A phenylalanine on a β-strand of the target, the UPF0102 protein ENW51_03355 from a Candidatus Aminicenantes bacterium, lay in the middle of the site, between an open strand edge and a patch of lysines and arginines. The binder was a 92-residue minibinder. All structures and outcomes here came from computational prediction, not from experiment.

Target: MENHLPKKTESILTSSHSRQELGQRGEDIACHYLEQKGYKIIARRFRYHRAEIDIIARKGSVLVFIEVKTRRHDEFGYPEESVRKAKKDKLREAALGFLSEKRERSSEYRFDILSILLKSEREYEIAHFEDVF

Starting binder: MEDFFEEMGRRLRSVDDMSREELAELFFEILSNPEMVKLMMEFLKEAFKREERSDDDGGVRVYVIKDPKADAREFSEYLREIIEERERRRRR

The predicted pose of the binder on its target:
């Protein structure tokens, strides 16, 4: 009695035909993962002026600002220029905006990155870098 | 040639001397390159075998990096070995 798993790895290739859909899938995965790890999701896609933070969450007394980077396993190409310096500065700007608007009572905050490598709809890897900034 | 990989390897070996801002910039550069992300994931997979991670159910693997500087130094060694193997193949 032999059973192969290829039948359960369906259609991820067709569901990721746009960058917007890939980003949304990655954020959904990230939120699910964070909740399983005991984080409380405070906000998603929080905007302040022209800056945006993908996820804002709380773990205990720490407020965590999270950038989610999602890539397909078969992805090729040049690095994204806007992902480097401009992205870091925008993350800081949006974090400051959130702190000023929400009056969050956390005395400590940090910046995390979630790197997600998507192999199929059900098969992916998450690298969670805590306190990178 | 992949001078980019050699450049990142050199910077990763100097990570202990970096400010937090320099480290963050290095991480963003690495994560912006799809090939580096794949290598990083392969490195993490091997490194985490020794730690008996239990979040590998249903085709999902999770690596939590609480001390990025320590793992960056080990990743630089991994990258160096890959570069040296490629140089050996070219001498054949």
């Amino acid at each position: 009695m032999e059973n192969h798993l290829p039948k359960k790895t369906e259609s991820i290739l067709t569901s990721s035909h746009s960058r917007q859909e890939l980003g949304q899938r990655g954020e959904d995965i990230a939120c699910h993962y964070l909740e399983q790890k005991g984080y409380k999701i405070i906000a998603r896609r929080f905007r302040y002026h022209r800056a945006e933070i993908d996820i804002i969450a709380r773990k205990g007394s720490v407020l965590v600002f999270i950038e989610v980077k999602t890539r397909r396993h078969d992805e090729f190409g040049y690095p994204e220029e806007s992902v480097r310096k401009a992205k870091k500065d925008k993350l800081r700007e949006a974090a400051l905006g959130f702190l000023s608007e929400k009056r969050e009572r956390s005395s400590e905050y940090r910046f995390d990155i979630l790197s997600i490598l998507l192999k199929s709809e059900r098969e992916y890897e998450i690298a969670h870098f805590e306190d990178v900034f | 040639m992949e001078d980019f990989f050699e450049e990142m390897g050199r910077r990763l070996r100097s990570v202990d001397d970096m400010s937090r801002e320099e480290l963050a910039e290095l991480f963003f550069e690495i994560l912006s390159n799809p090939e580096m992300v794949k290598l990083m994931m392969e490195f993490l997979k091997e490194a985490f075998k020794r730690e008996e991670r239990s979040d590998d159910d249903g085709g999902v693997r999770v690596y939590v990096i609480k001390d990025p500087k320590a793992d960056a130094r080990e990743f630089s060694e991994y990258l160096r070995e890959i570069i040296e193997e490629r140089e050996r193949r070219r001498r054949r």

In the starting model, the binder's second and third helices lay across target K88, I113, F129 and R71, while its strand paired with the target strand running from Y124 to E130. This design was the first template, the best design so far on which each variant was built. Substitutions always refer to the binder.

For the R20Q+E25D+R61E+Y63W variant, predicted binding deteriorated. In the second helix, Q20 lacked the arginine's salt bridge to target D131, while D25 kept its bridge to target K88 but stopped packing there. On the strand, E61 put a negative charge near target E125, and W63 lost the tyrosine's hydrogen bond to that residue. These changes may have added up.

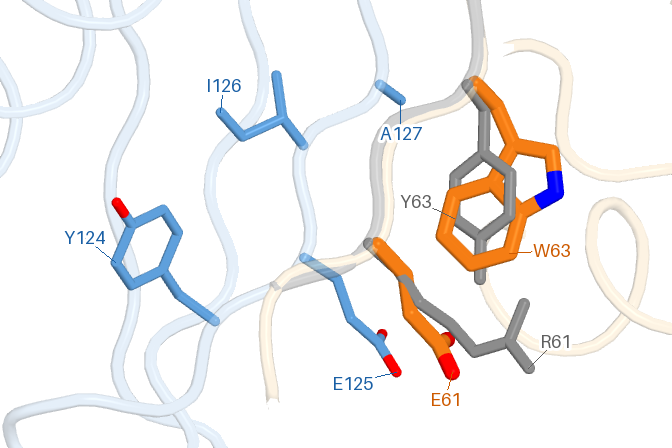
Y63W and R61E beside target Y124 to A127, with old side chains gray, new ones orange and target residues blue. Here and below, any dashes link polar atoms that lie close in one sampled model; the discussion ignores those that don't recur across predictions.

S32N+V37E+M40V+K66R was computed against the template, and the outcome was negative for binding. E37 gained a salt bridge to target R71, and V40 still touched target F129. However, binder positions 31 and 32 both lost their backbone hydrogen bonds to target R71, and R66 no longer bridged to target E130. The new charge pair apparently did not compensate.

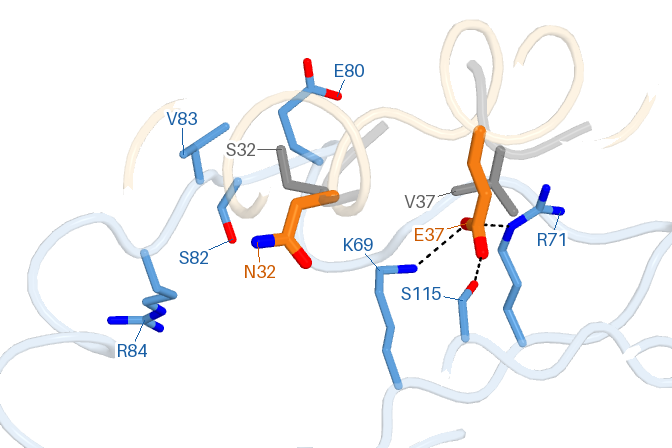
S32N and V37E near target K69, R71 and S115.

Judged against the template, F27A+E29K+L31I+I65M conferred diminished predicted binding. Alanine at 27 gave up the ring's contact with target F129, a plausible cost, and K29 made no lasting contact. I31 touched more of the target than leucine had, and M65 kept the isoleucine's partners.

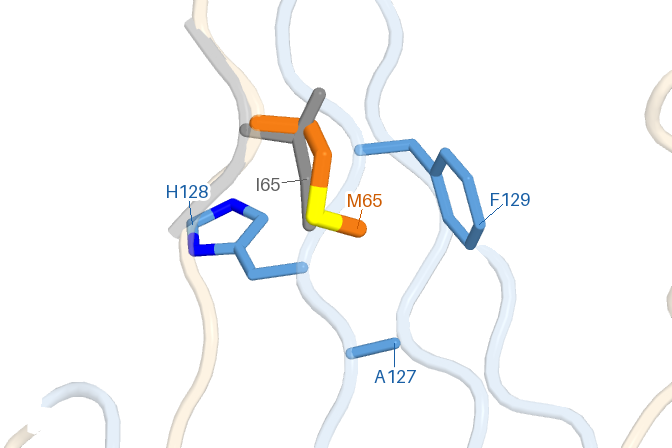
I65M against target A127, H128 and F129.

N33I+V37L+I65K+K66E rendered the binder less potent in the prediction. K65 kept the strand pairing but lost contact with target A127, and E66 turned a salt bridge with target E130 into a meeting of like charges. I33 remained peripheral and L37 still rested on target R71, so the strand substitutions seemed the likelier cause.

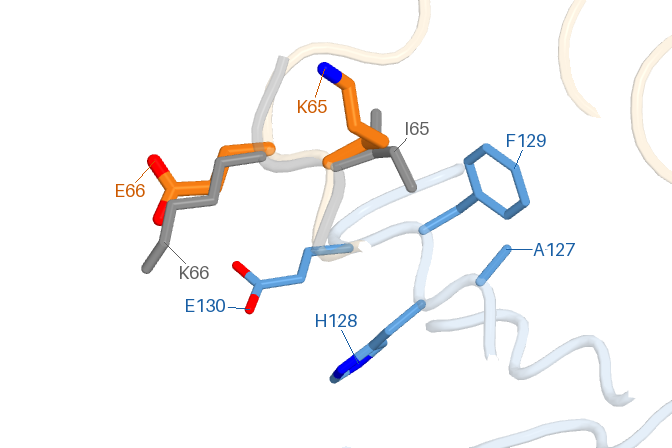
I65K and K66E beside target A127 to E130.

With E25K+L31M+E35K+V62G, predicted binding deteriorated sharply, and the binder could not be placed reliably. In the template, E25 paired with target K88, L31 covered target I113, and V62 sat against target Y33 and I126. Reversing that charge or removing the valine side chain could each have been costly.

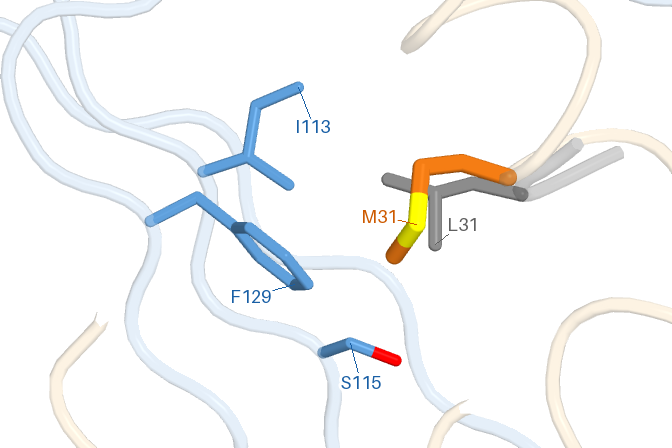
L31M near target I113, S115 and F129.

The computed outcome for R20M+E21R+L44R+I65R was strongly negative, again without a trustworthy pose. The substitutions removed the charges that had paired with target D131 and K88, and put arginine where I65 had met the nonpolar target A127 and F129. Their separate effects could not be resolved.

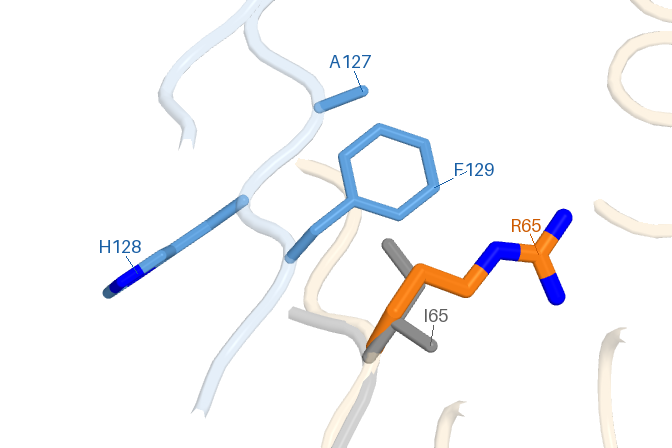
I65R near target A127, H128 and F129.

Relative to the template, E35D+V60I+I65F conferred greatly diminished predicted binding. D35 stayed marginal and I60 still touched target Y124. F65 kept target F129 but lost A127, and nearby binder Y63 came away from target E125. The ring may have fitted poorly, although these modest changes did not fully explain so large a drop.

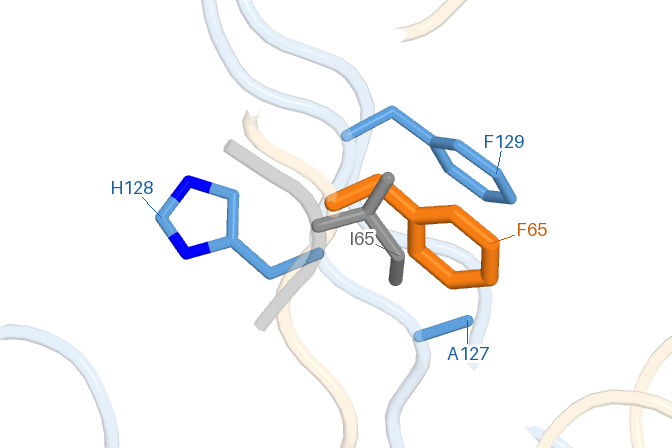
I65F beside target A127, H128 and F129.

E21Y+A24W+M41K+V62M left the binder far less potent by prediction, with no dependable placement. Y21 could not keep the salt bridge to target K88, W24 added bulk where alanine had met target F133, and M62 lengthened a compact strand residue. K41 brought charge to a position that had packed across target S115, L117, E125 and A127.

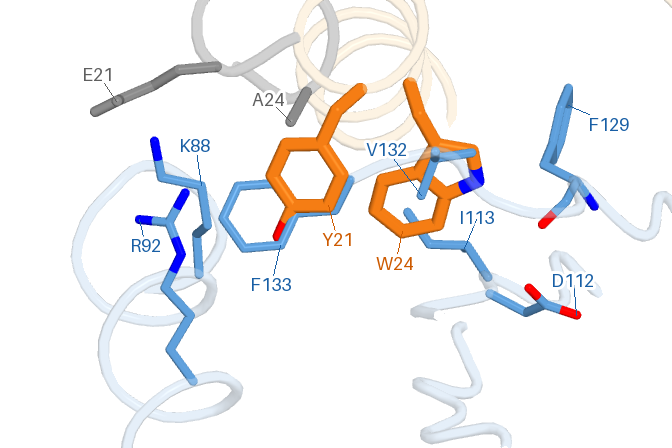
E21Y and A24W, laid onto the earlier design's pose, near target K88, V132 and F133.

For E21Q+L31F+M41E+I65A, modelled binding also deteriorated sharply, and no pose was credible. Q21 removed the charge facing target K88, F31 enlarged the residue over target I113, and A65 shrank the one over target F129. E41 would have brought an acid toward target L117 and E125, probably a poor match for both.

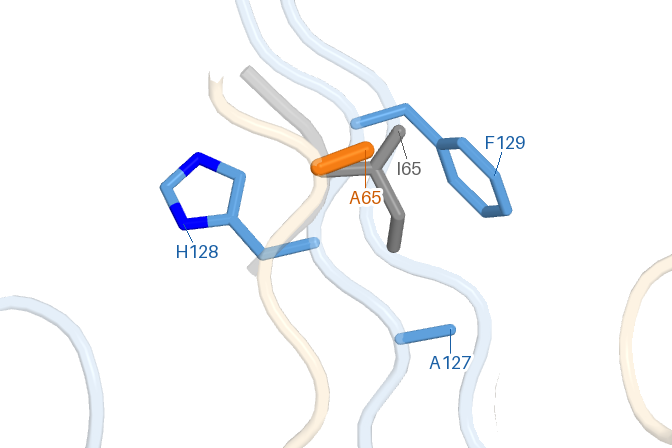
I65A near target A127, H128 and F129.

P34A+V60A+P68Y came out about flat for computed binding. A34 kept target E75 but lost R71, and A60 still reached target Y124, though binder G59 lost its backbone bond there. Y68 added packing on target F129 and V132 that proline had lacked. Gains and losses may have cancelled, and the template was retained.

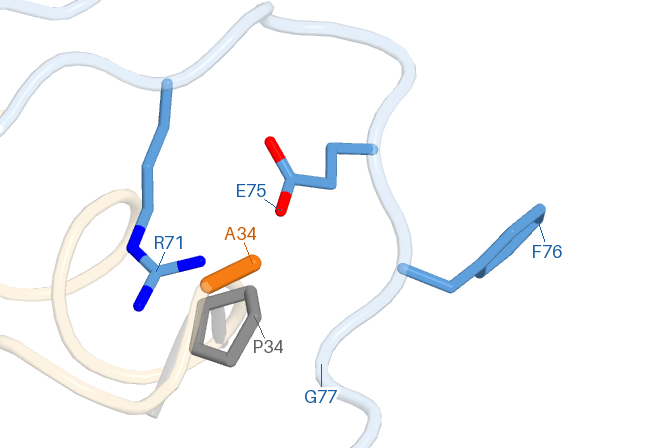
P34A beside target R71, E75, F76 and G77.

Compared with the template, R20N+E29D+M41S conferred much weaker predicted binding. S41 exchanged the methionine's broad packing for a hydrogen bond to target E125, and N20 lost the salt bridge to target D131. D29 gained a bridge to target R84, but polar contacts seemed a poor replacement for the lost nonpolar cover.

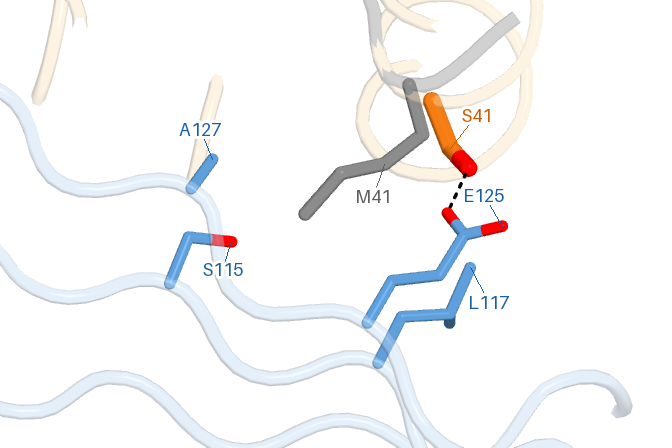
M41S near target S115, L117, E125 and A127.

A47H+Y63F+K66R made the binder neither more nor less potent in the model, and the template stood. H47 stayed off the target, and R66 kept the bridge to target E130. F63 lost the tyrosine's side-chain contacts with target E125 and A127 but held the backbone pairing, suggesting that the hydroxyl was dispensable.

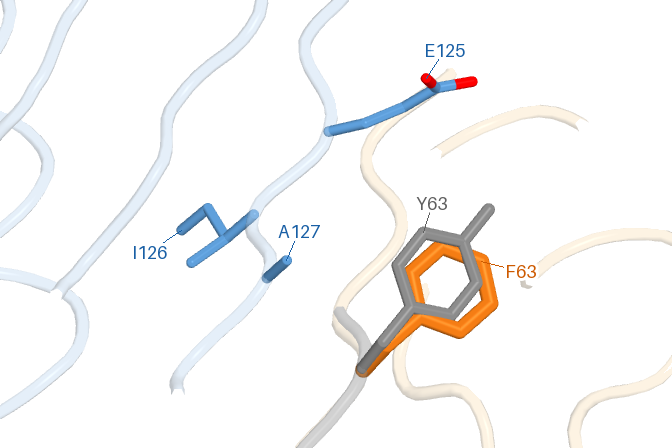
Y63F beside target E125, I126 and A127.

For R20K+M41F+Y63F+P68N, predicted binding improved. F41 kept the methionine's partners and also reached target I126. K20 preserved the salt bridge to target D131 and packed along D131 to F133, N68 added a hydrogen bond to the backbone of target E130, and F63 maintained the strand pairing. Fuller packing at 41 was a plausible contributor, though not isolated. All four substitutions entered the new template.

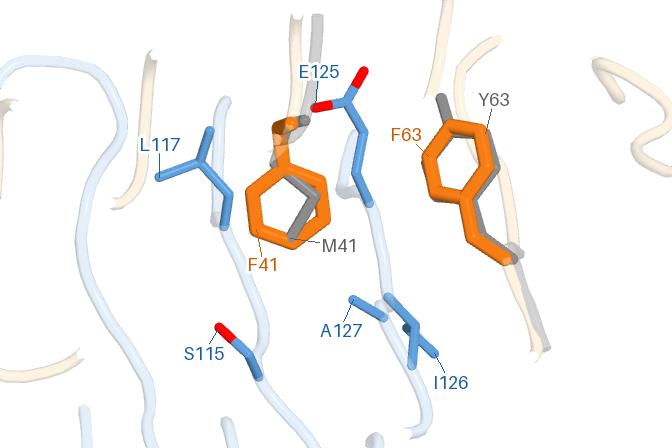
M41F and Y63F against target S115, L117 and E125 to A127.

Against this template, E29S+P34W+I65T was computed to be negative for binding. S29 lost contact with target R84, and W34 moved from target R71 and E75 to F76 and G77. T65 added a hydrogen bond to the backbone of target H128 but lost A127, perhaps another unfavorable exchange of packing for polarity.

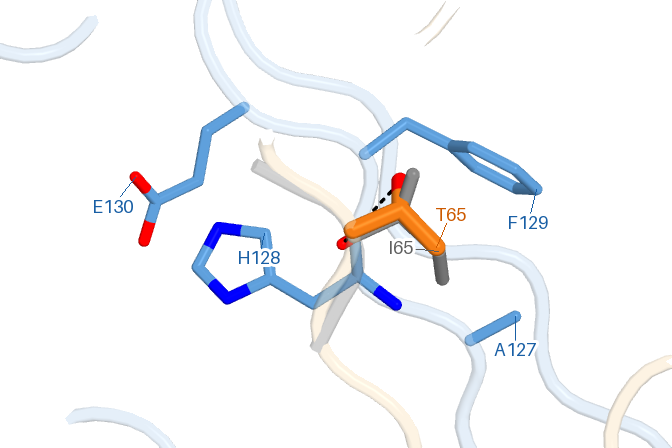
I65T beside target A127 to E130.

Judged against the template, R13A+F27I+S32E conferred improved predicted binding. E32 kept the serine's backbone bond to target R71 and added salt bridges to target K69 and R71, an acid matching a basic patch. I27 packed on target F129, which F27 only grazed in the template, and binder L31 gained contacts. Position 13 stayed off the interface. The gain probably arose in the second helix, and all three substitutions were carried forward.

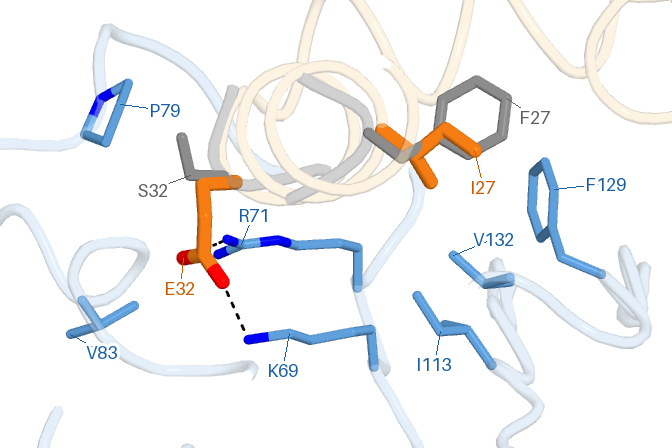
S32E and F27I near target K69, R71 and F129.

E32A+V37A+V62D+I65T rendered the binder far less potent by prediction, and its position became uncertain. A32 could not make the new salt bridges, A37 trimmed a marginal contact, and T65 made a nonpolar position more polar. D62 put a charge where valine had met target Y33 and I126, likely an unfavorable setting.

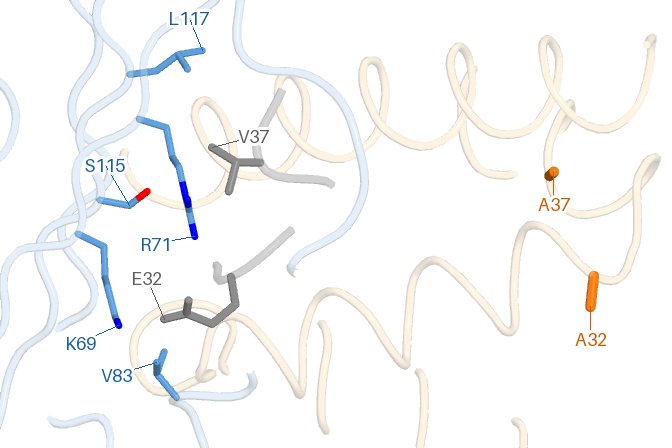
E32A and V37A, laid onto the earlier design's pose, near target K69, R71, S115 and L117.

For A24G+F28W+I30V, predicted binding persisted about unchanged. G24 loosened the contact with target V132 and F133, while W28 gained target E67 and L91 but lost K88. V30, like the isoleucine, stayed clear of the target. The template was kept.

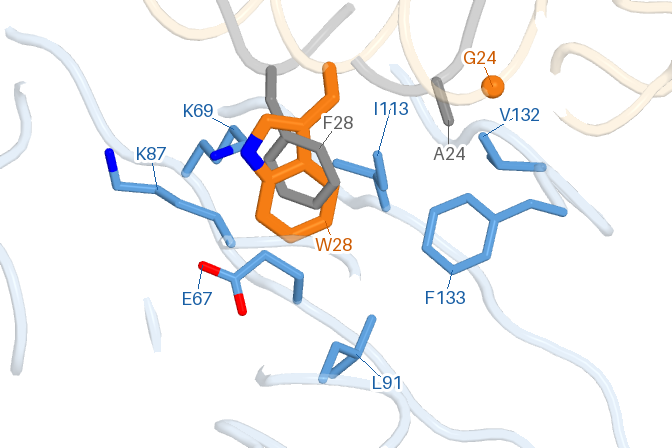
F28W and A24G near target K69, L91, I113 and F133.

The best design was therefore the start plus R13A+R20K+F27I+S32E+M41F+Y63F+P68N. It had a confidently modelled interface and was predicted to bind far better than the start.

Final binder: MEDFFEEMGRRLASVDDMSKEELAELIFEILENPEMVKLMFEFLKEAFKREERSDDDGGVRVFVIKDNKADAREFSEYLREIIEERERRRRR

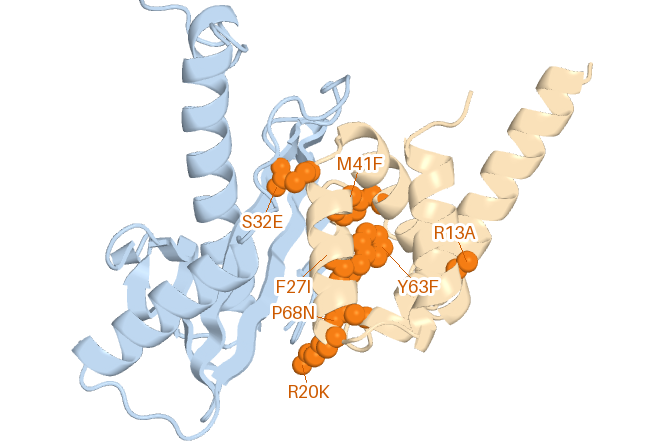
The whole final complex, with the target pale blue, the binder pale orange and side chains that differ from the start as orange spheres.

Because substitutions always came in groups, the preferences at individual positions remained inferences. The predictions favored a binder strand paired with target Y124 to E130, carrying valine at 62 against target Y33 and I126 and isoleucine at 65 against target A127 and F129. Every variant that replaced either one fared worse. They also favored a large nonpolar residue at 41, such as phenylalanine, over target S115, L117 and A127, with binder I27, L31 and an aromatic residue at 28 covering target F129 and I113.

Around this core, the predictions favored complementary charges: acids at binder 21 and 25 for target K88, glutamate at 32 for target K69 and R71, and basic residues at 20 and 66 for target D131 and E130. They disfavored charged or small polar residues at 41, 62 and 65, and reversal of those charge pairs.